Side-chain changes in a minibinder designed against a Flavobacteriaceae viral A-type inclusion protein

The target was the viral A-type inclusion protein from a Flavobacteriaceae bacterium, possibly a single domain of it.

Target sequence: MKKRALLLFLTLSVISCNFQVNTNKESEDSDEVTMSTVLDIHDEVMPKMSDIAKLSGALKPLITEDSLAQKKFDDLVRAHEEMMNWMQDFGTKFNSDEIMNGAALSKEKQDLLIQEKIAIDQVKETMLSAISNAENFLKEKD

Starting binder sequence: RRRRRRRRRFFDREFEDAFLRTLEQLYPEFAERFKRLRRQAGSDAERYEAQQGFFKEYLEELEEEEEEEEE

Folding the sequences together gives this model.
Amino acid sequence: MKKRALLLFLTLSVISCNFQVNTNKESEDSDEVTMSTVLDIHDEVMPKMSDIAKLSGALKPLITEDSLAQKKFDDLVRAHEEMMNWMQDFGTKFNSDEIMNGAALSKEKQDLLIQEKIAIDQVKETMLSAISNAENFLKEKD
Amino acid sequence: RRRRRRRRRFFDREFEDAFLRTLEQLYPEFAERFKRLRRQAGSDAERYEAQQGFFKEYLEELEEEEEEEEE
């Protein structure tokens, strides 16, 4: 079950992009998606990993006796795993020259960046939501 | 205001520290392995490649451990 859920999660990200093809926004939003577009989102979200660490540590003593604490903890773990999966998957699609040195992208890889932006936006939403929910839960315990 | 640029995004020490803090809370055995990796890293490109290798092994081993628990 857990192995299938993890593999399905990676596949689901790709499938979700396919299932939401009905959102044709390239012309409406006007902004071009570049490597910097995607990496800027990653860079803004990655420091939130420290918040995940702090909140999961604060929740850990509570999870055996409080099912809401358990849920918040599990949501933080899931958010952590989503970011790690995105980073690993992204690294299979783009090499270090393209990521760090501004190497030119093929047309196919430029199209991949659109998908990657959608994916990192979803990771950002998941992380910020899990963090906010955990913060609110712990504030109530204060 | 002079934020440092795109060049240090995946291998920035600040990002490595955030990732390590999360590992220490969730998966301490992988945290120790990541600390050893950081001591061996060299150039920025070598650090990027080492991090990608670590992420791959981490995710694969985590999946294997979950599979064993299902038995």

All structures and outcomes below are computational predictions, and none has been tested experimentally.

The first round changed E to K at position 63, in the binder's third helix, where the glutamate had no steady contact with the target. With this change introduced, the prediction was tighter binding, and the variant became the current lead. The lysine made no steady contact either. Elsewhere, binder R8 gained a hydrogen bond to target S36, while binder R9 lost a salt bridge to target D43. These shifts did not clearly explain the gain.

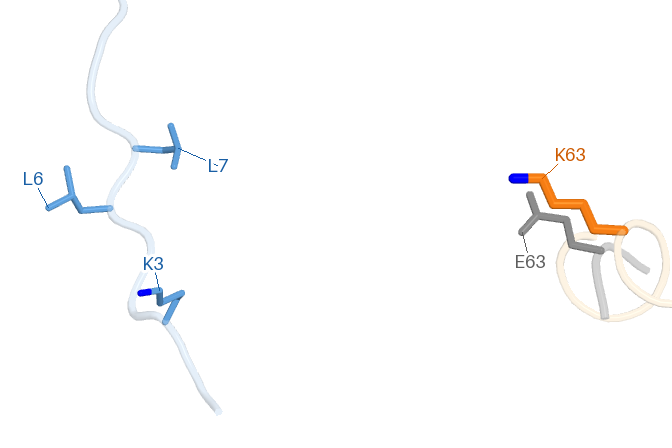
E to K at position 63 near target K3, L6 and L7, with the old side chain in gray, the new one in orange and target residues in blue. Throughout, dashed lines are the polar contacts of just the one model drawn; some don't hold up in repeat predictions, and the text doesn't count them.

The second round changed E to Q at position 16, a first-helix site that also lacked steady target contact. Upon this change, the complex was predicted to form more readily, and the variant became the current lead. Q16 stayed off the interface. Binder R9 gained contacts with target L39 and D40, while binder R8 and Y48 lost some of theirs. Both changes so far had removed a negative charge, which may suit a target surface bearing several acidic residues.

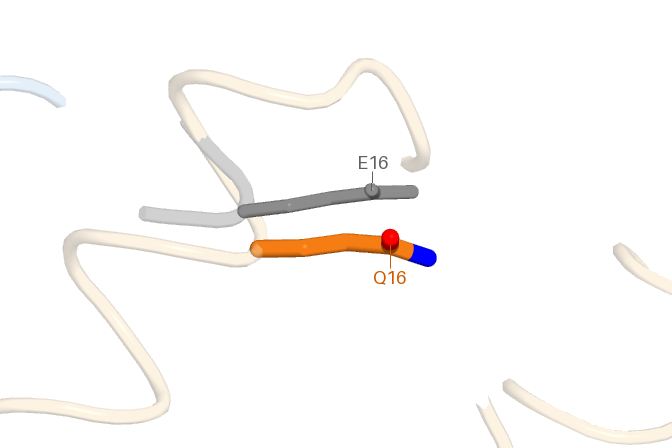
E to Q at position 16, with no target residue near enough to be drawn.

The third round changed F to G at position 10, in the loop before the first helix. The phenylalanine had nestled among target L39, H42, W86, M87, F90 and I99. The variant showed a large loss of predicted affinity and was discarded. Glycine kept none of these contacts, and the neighboring binder R9 lost its salt bridges to target D40 and D43. The ring probably filled a hydrophobic pocket and anchored the loop around it.

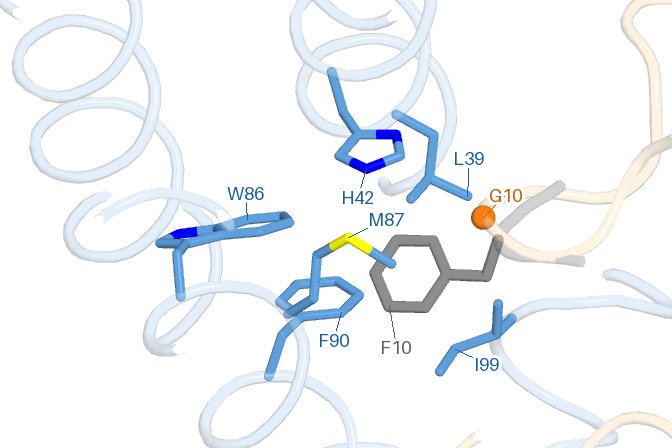
F to G at position 10, with target L39, H42, W86, M87, F90 and I99.

The fourth round changed L to A at position 59, where the third-helix leucine had rested against target M84, N85 and Q88. For this binder, the change hindered predicted binding and was not kept. Alanine reached only target M84, so its methyl group was probably too short to cover the same stretch of target helix.

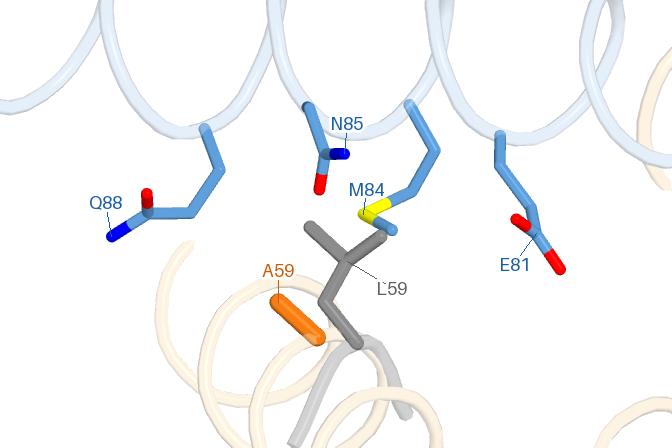
L to A at position 59, with target E81, M84, N85 and Q88.

The fifth round changed A to L at position 18, a first-helix alanine that had touched target M49. Given this change, the variant was expected to fall short of the current lead. Leucine met target M46 and P47 instead, while binder F19 and T22 lost their packing with target H80 and binder Q25 lost its hydrogen bond to target K60. The added bulk may have nudged the helix away from the target.

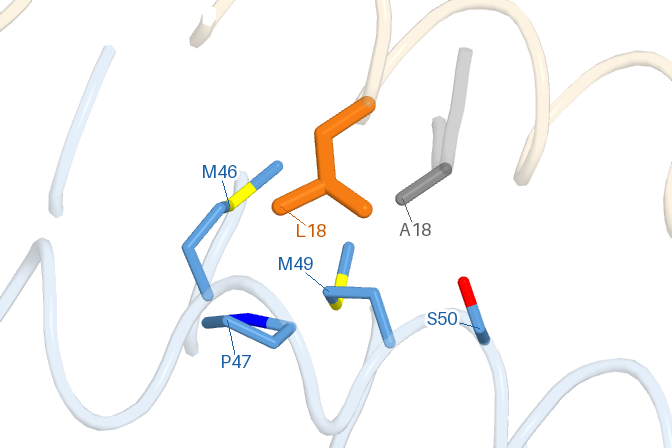
A to L at position 18, with target M46, P47, M49 and S50.

The sixth round changed Q to M at position 25, late in the first helix, where the glutamine had been linked to target K60 by a backbone hydrogen bond. Predicted binding held steady with methionine, and the current lead was retained. M25 lay against target S56 and G57, suggesting that modest packing could stand in for the polar contact.

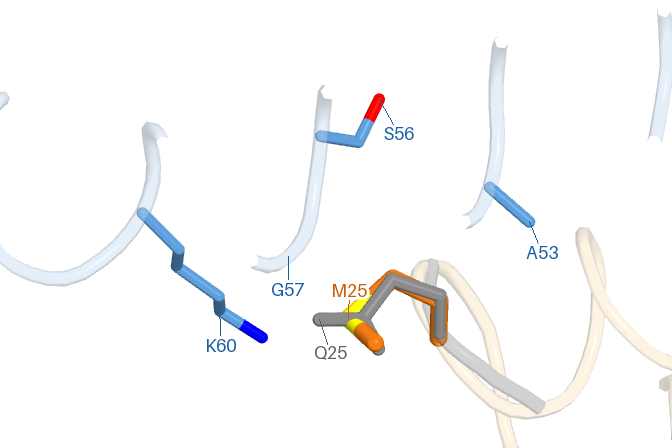
Q to M at position 25, with target A53, S56, G57 and K60.

The seventh round changed L to S at position 26, at the end of the first helix. The leucine had packed against target F73, V77 and H80. Upon this change, the complex was predicted to form far less readily, and the variant was dropped. It could not be placed reliably on the target, so its contacts were unknown. A small polar serine presumably could not cover this largely hydrophobic patch.

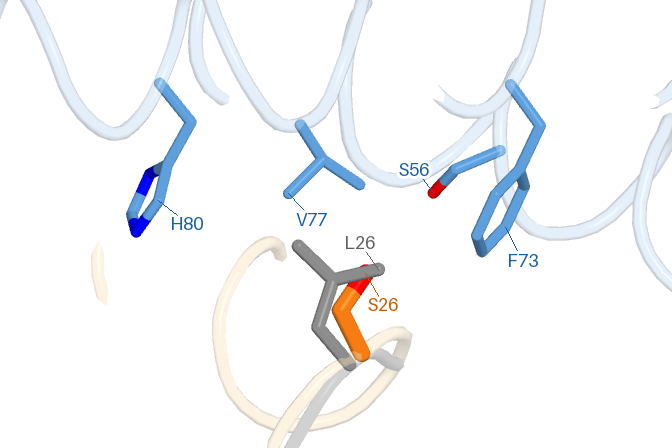
L to S at position 26, with the variant overlaid on the earlier design's pose beside target S56, F73, V77 and H80.

The eighth round changed F to D at position 55, where the third-helix phenylalanine had lain across target M84 and M87. The variant suffered a large loss of predicted affinity and was rejected. No dependable binding arrangement emerged. Burying a carboxylate against two methionines would cost it its water without supplying a partner charge, a likely reason for the loss.

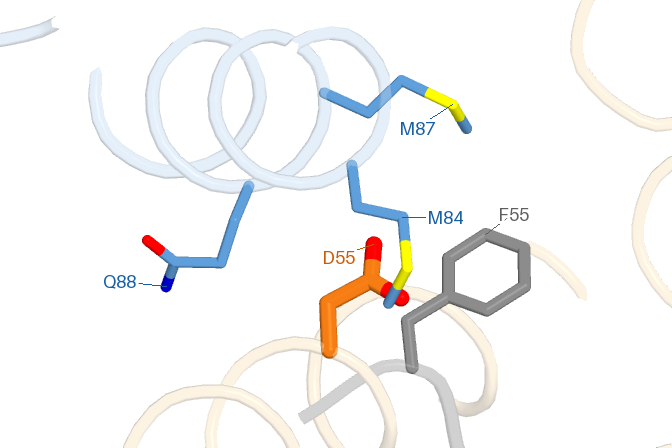
F to D at position 55, with target M84, M87 and Q88.

The ninth round changed F to L at position 55, again replacing the ring that touched target M84 and M87. For this binder, the change was predicted to be binding-neutral, and phenylalanine was kept. Leucine contacted both methionines as well as target Q88. Taken with the aspartate result, this suggested that the site needed a sizeable hydrophobic side chain, though not necessarily an aromatic one.

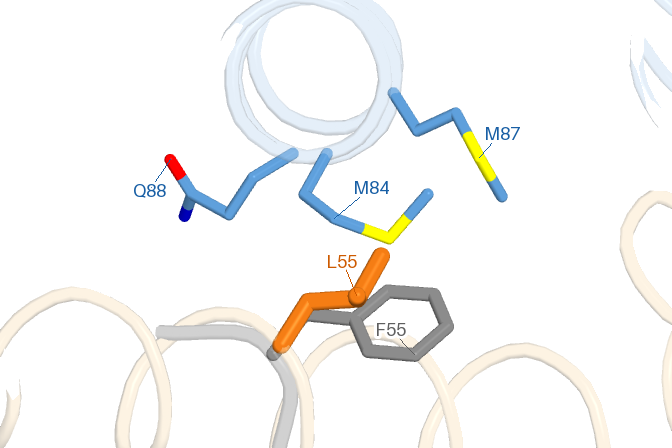
F to L at position 55, with target M84, M87 and Q88.

The tenth round changed Q to N at position 52, a third-helix glutamine that had only grazed target M87, Q88 and G91. Given this change, the variant was expected to bind less well than the current lead and was set aside. Asparagine still brushed target Q88 and G91 but no longer reached M87. Its shorter length may have mattered, although such faint contacts explained little.

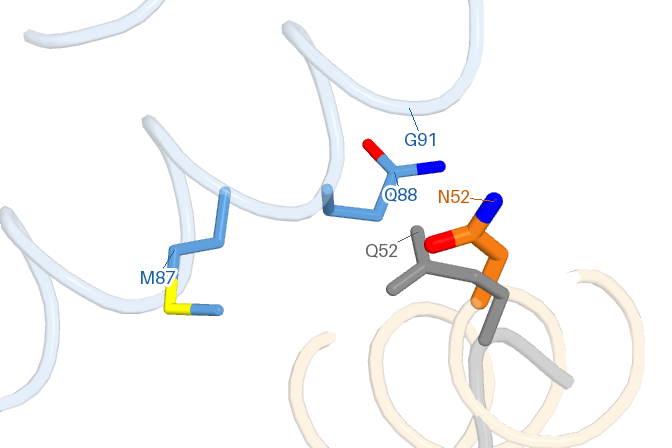
Q to N at position 52, with target M87, Q88 and G91.

The eleventh round changed Y to H at position 58, in the third helix. The tyrosine had hydrogen-bonded to target H80 and packed against both H80 and M84. With histidine introduced, the prediction was much looser binding, and the change was not adopted. H58 kept only the contact with target M84, and binder R9 lost its hold on target L39 and D40. The smaller ring probably could not reach target H80 as the tyrosine and its hydroxyl had.

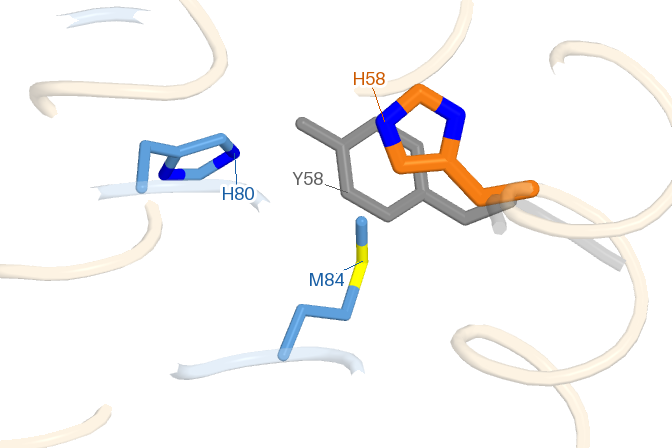
Y to H at position 58, with target H80 and M84.

The twelfth round changed A to W at position 18, returning to the alanine beside target M49. Upon this change, the modelled complex formed far less readily, and alanine was retained. The variant had no reliable placement on the target. Since leucine had been unfavorable and the larger tryptophan more so, space at this site appeared to be limited.

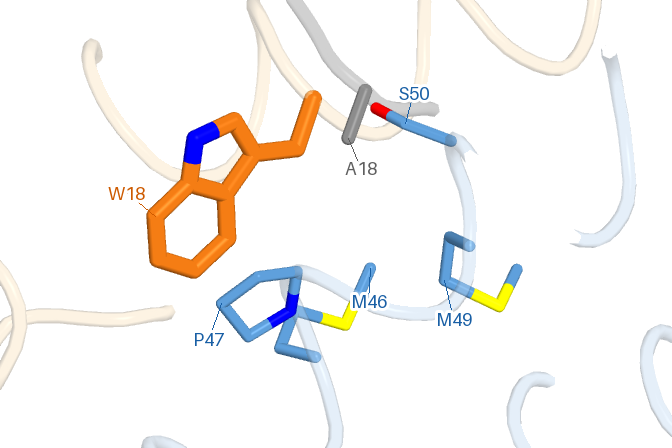
A to W at position 18, with target M46, P47, M49 and S50.

The thirteenth round changed K to R at position 56, where the third-helix lysine had leaned on target Q88. The variant's predicted affinity was on a par with that of the current lead, which stayed in place. Arginine made the same contact, so either long, positively charged side chain seemed adequate.

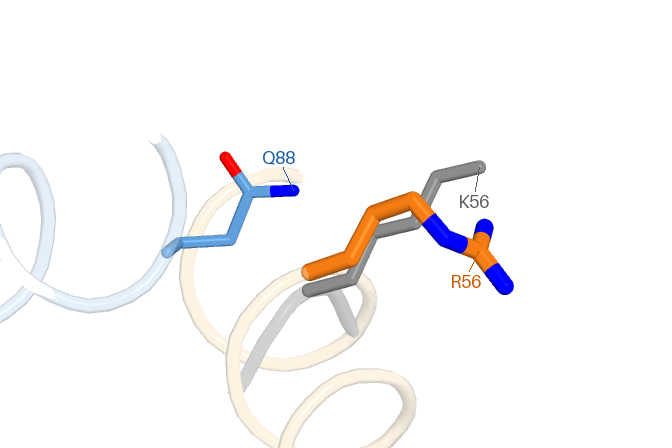
K to R at position 56, with target Q88.

The fourteenth round changed T to V at position 22, in the first helix. The threonine had hydrogen-bonded to the backbone of target M49 and touched target H80. For this binder, the change helped predicted binding, and the variant became the current lead. Valine, which has a similar shape but a methyl in place of the hydroxyl, packed against target M49, A53 and H80. The wider nonpolar contact apparently outweighed the lost hydrogen bond.

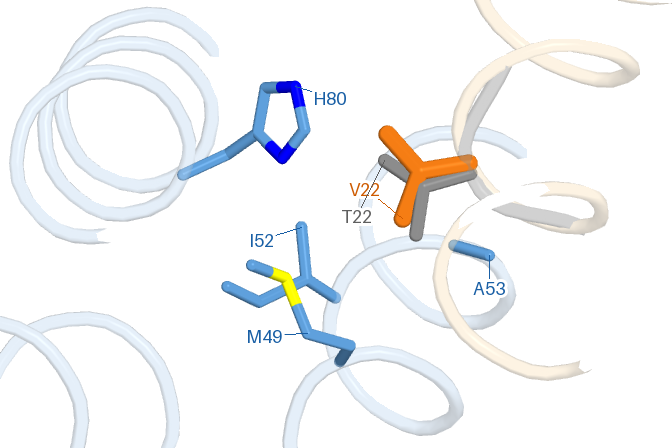
T to V at position 22, with target M49, I52, A53 and H80.

The fifteenth round changed E to R at position 66, where the third-helix glutamate had sat close to the similarly charged target E81. Given this change, the variant was expected to surpass the current lead in binding, and it was carried forward. R66 formed a salt bridge with target E81, so the gain likely came from turning a repulsion into an attraction.

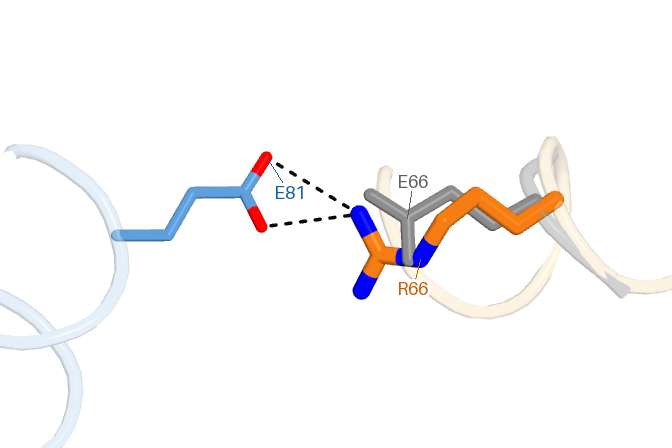
E to R at position 66, with target E81.

The sixteenth round changed F to E at position 11, a loop phenylalanine that had packed against target M100. With glutamate introduced, the prediction was looser binding, and the change was discarded. E11 made no steady contact. Binder R9 also lost its contacts with target L39 and D40, and binder F10 lost its contact with target I99. The ring probably helped to seat the loop in a way that a charged side chain could not.

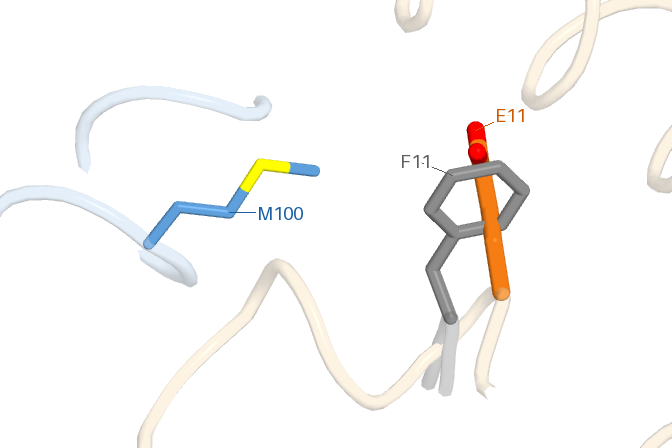
F to E at position 11, with target M100.

The seventeenth round changed L to V at position 26, where the leucine in the current lead touched target F73. Upon this change, the complex was predicted to form far less readily, and leucine was kept. Valine contacted target V77 instead, the binder shifted on the target, and binder F19 lost its contact with target H80. As both serine and valine had fared poorly, the site seemed to need leucine's reach as well as its hydrophobicity.

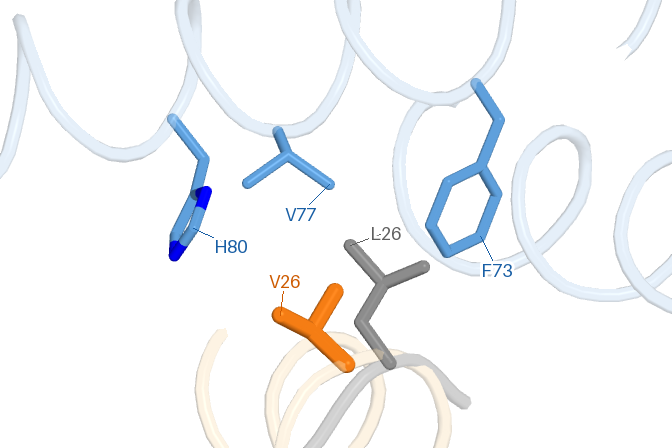
L to V at position 26, with the old binder overlaid on the new pose beside target F73, V77 and H80.

The best design was that of the fifteenth round, combining E to K at position 63, E to Q at position 16, T to V at position 22 and E to R at position 66. It was predicted to bind far better than the starting design, and its interface was modelled with confidence.

Final binder sequence: RRRRRRRRRFFDREFQDAFLRVLEQLYPEFAERFKRLRRQAGSDAERYEAQQGFFKEYLEELKEEREEEEE

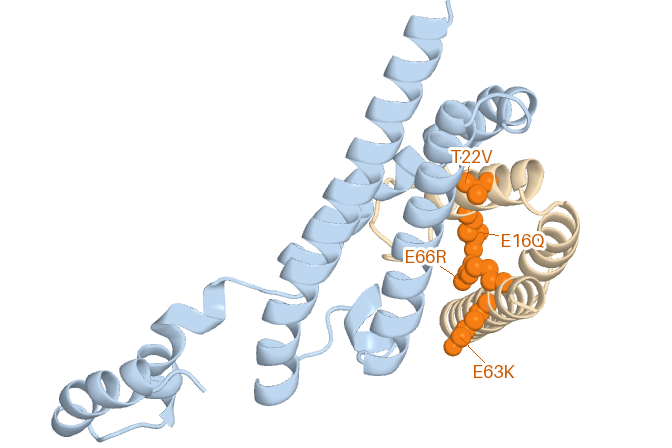
The whole final complex, with the target in pale blue, the binder in pale orange and the side chains that differ from the start as orange spheres.

Overall, the predictions favored a binder that covered the target's hydrophobic patches with side chains of the right size. In the loop, these were F10 in the pocket around target W86 and F90, and F11 against target M100. In the first helix, they were a small residue at position 18, valine at 22 against target M49, A53 and H80, and leucine at 26 reaching target F73. In the third helix, they were phenylalanine or leucine at 55 and leucine at 59 around target M84, with tyrosine at 58 hydrogen-bonding to target H80.

Around this core, the predictions favored arginine at binder position 66 opposite target E81, glutamine over asparagine at 52, and removal of the negative charges at 16 and 63, while positions 25 and 56 tolerated the alternatives tried. They disfavored added bulk at 18, shorter side chains at 10, 26, 58 and 59, and acidic residues at 11 and 55.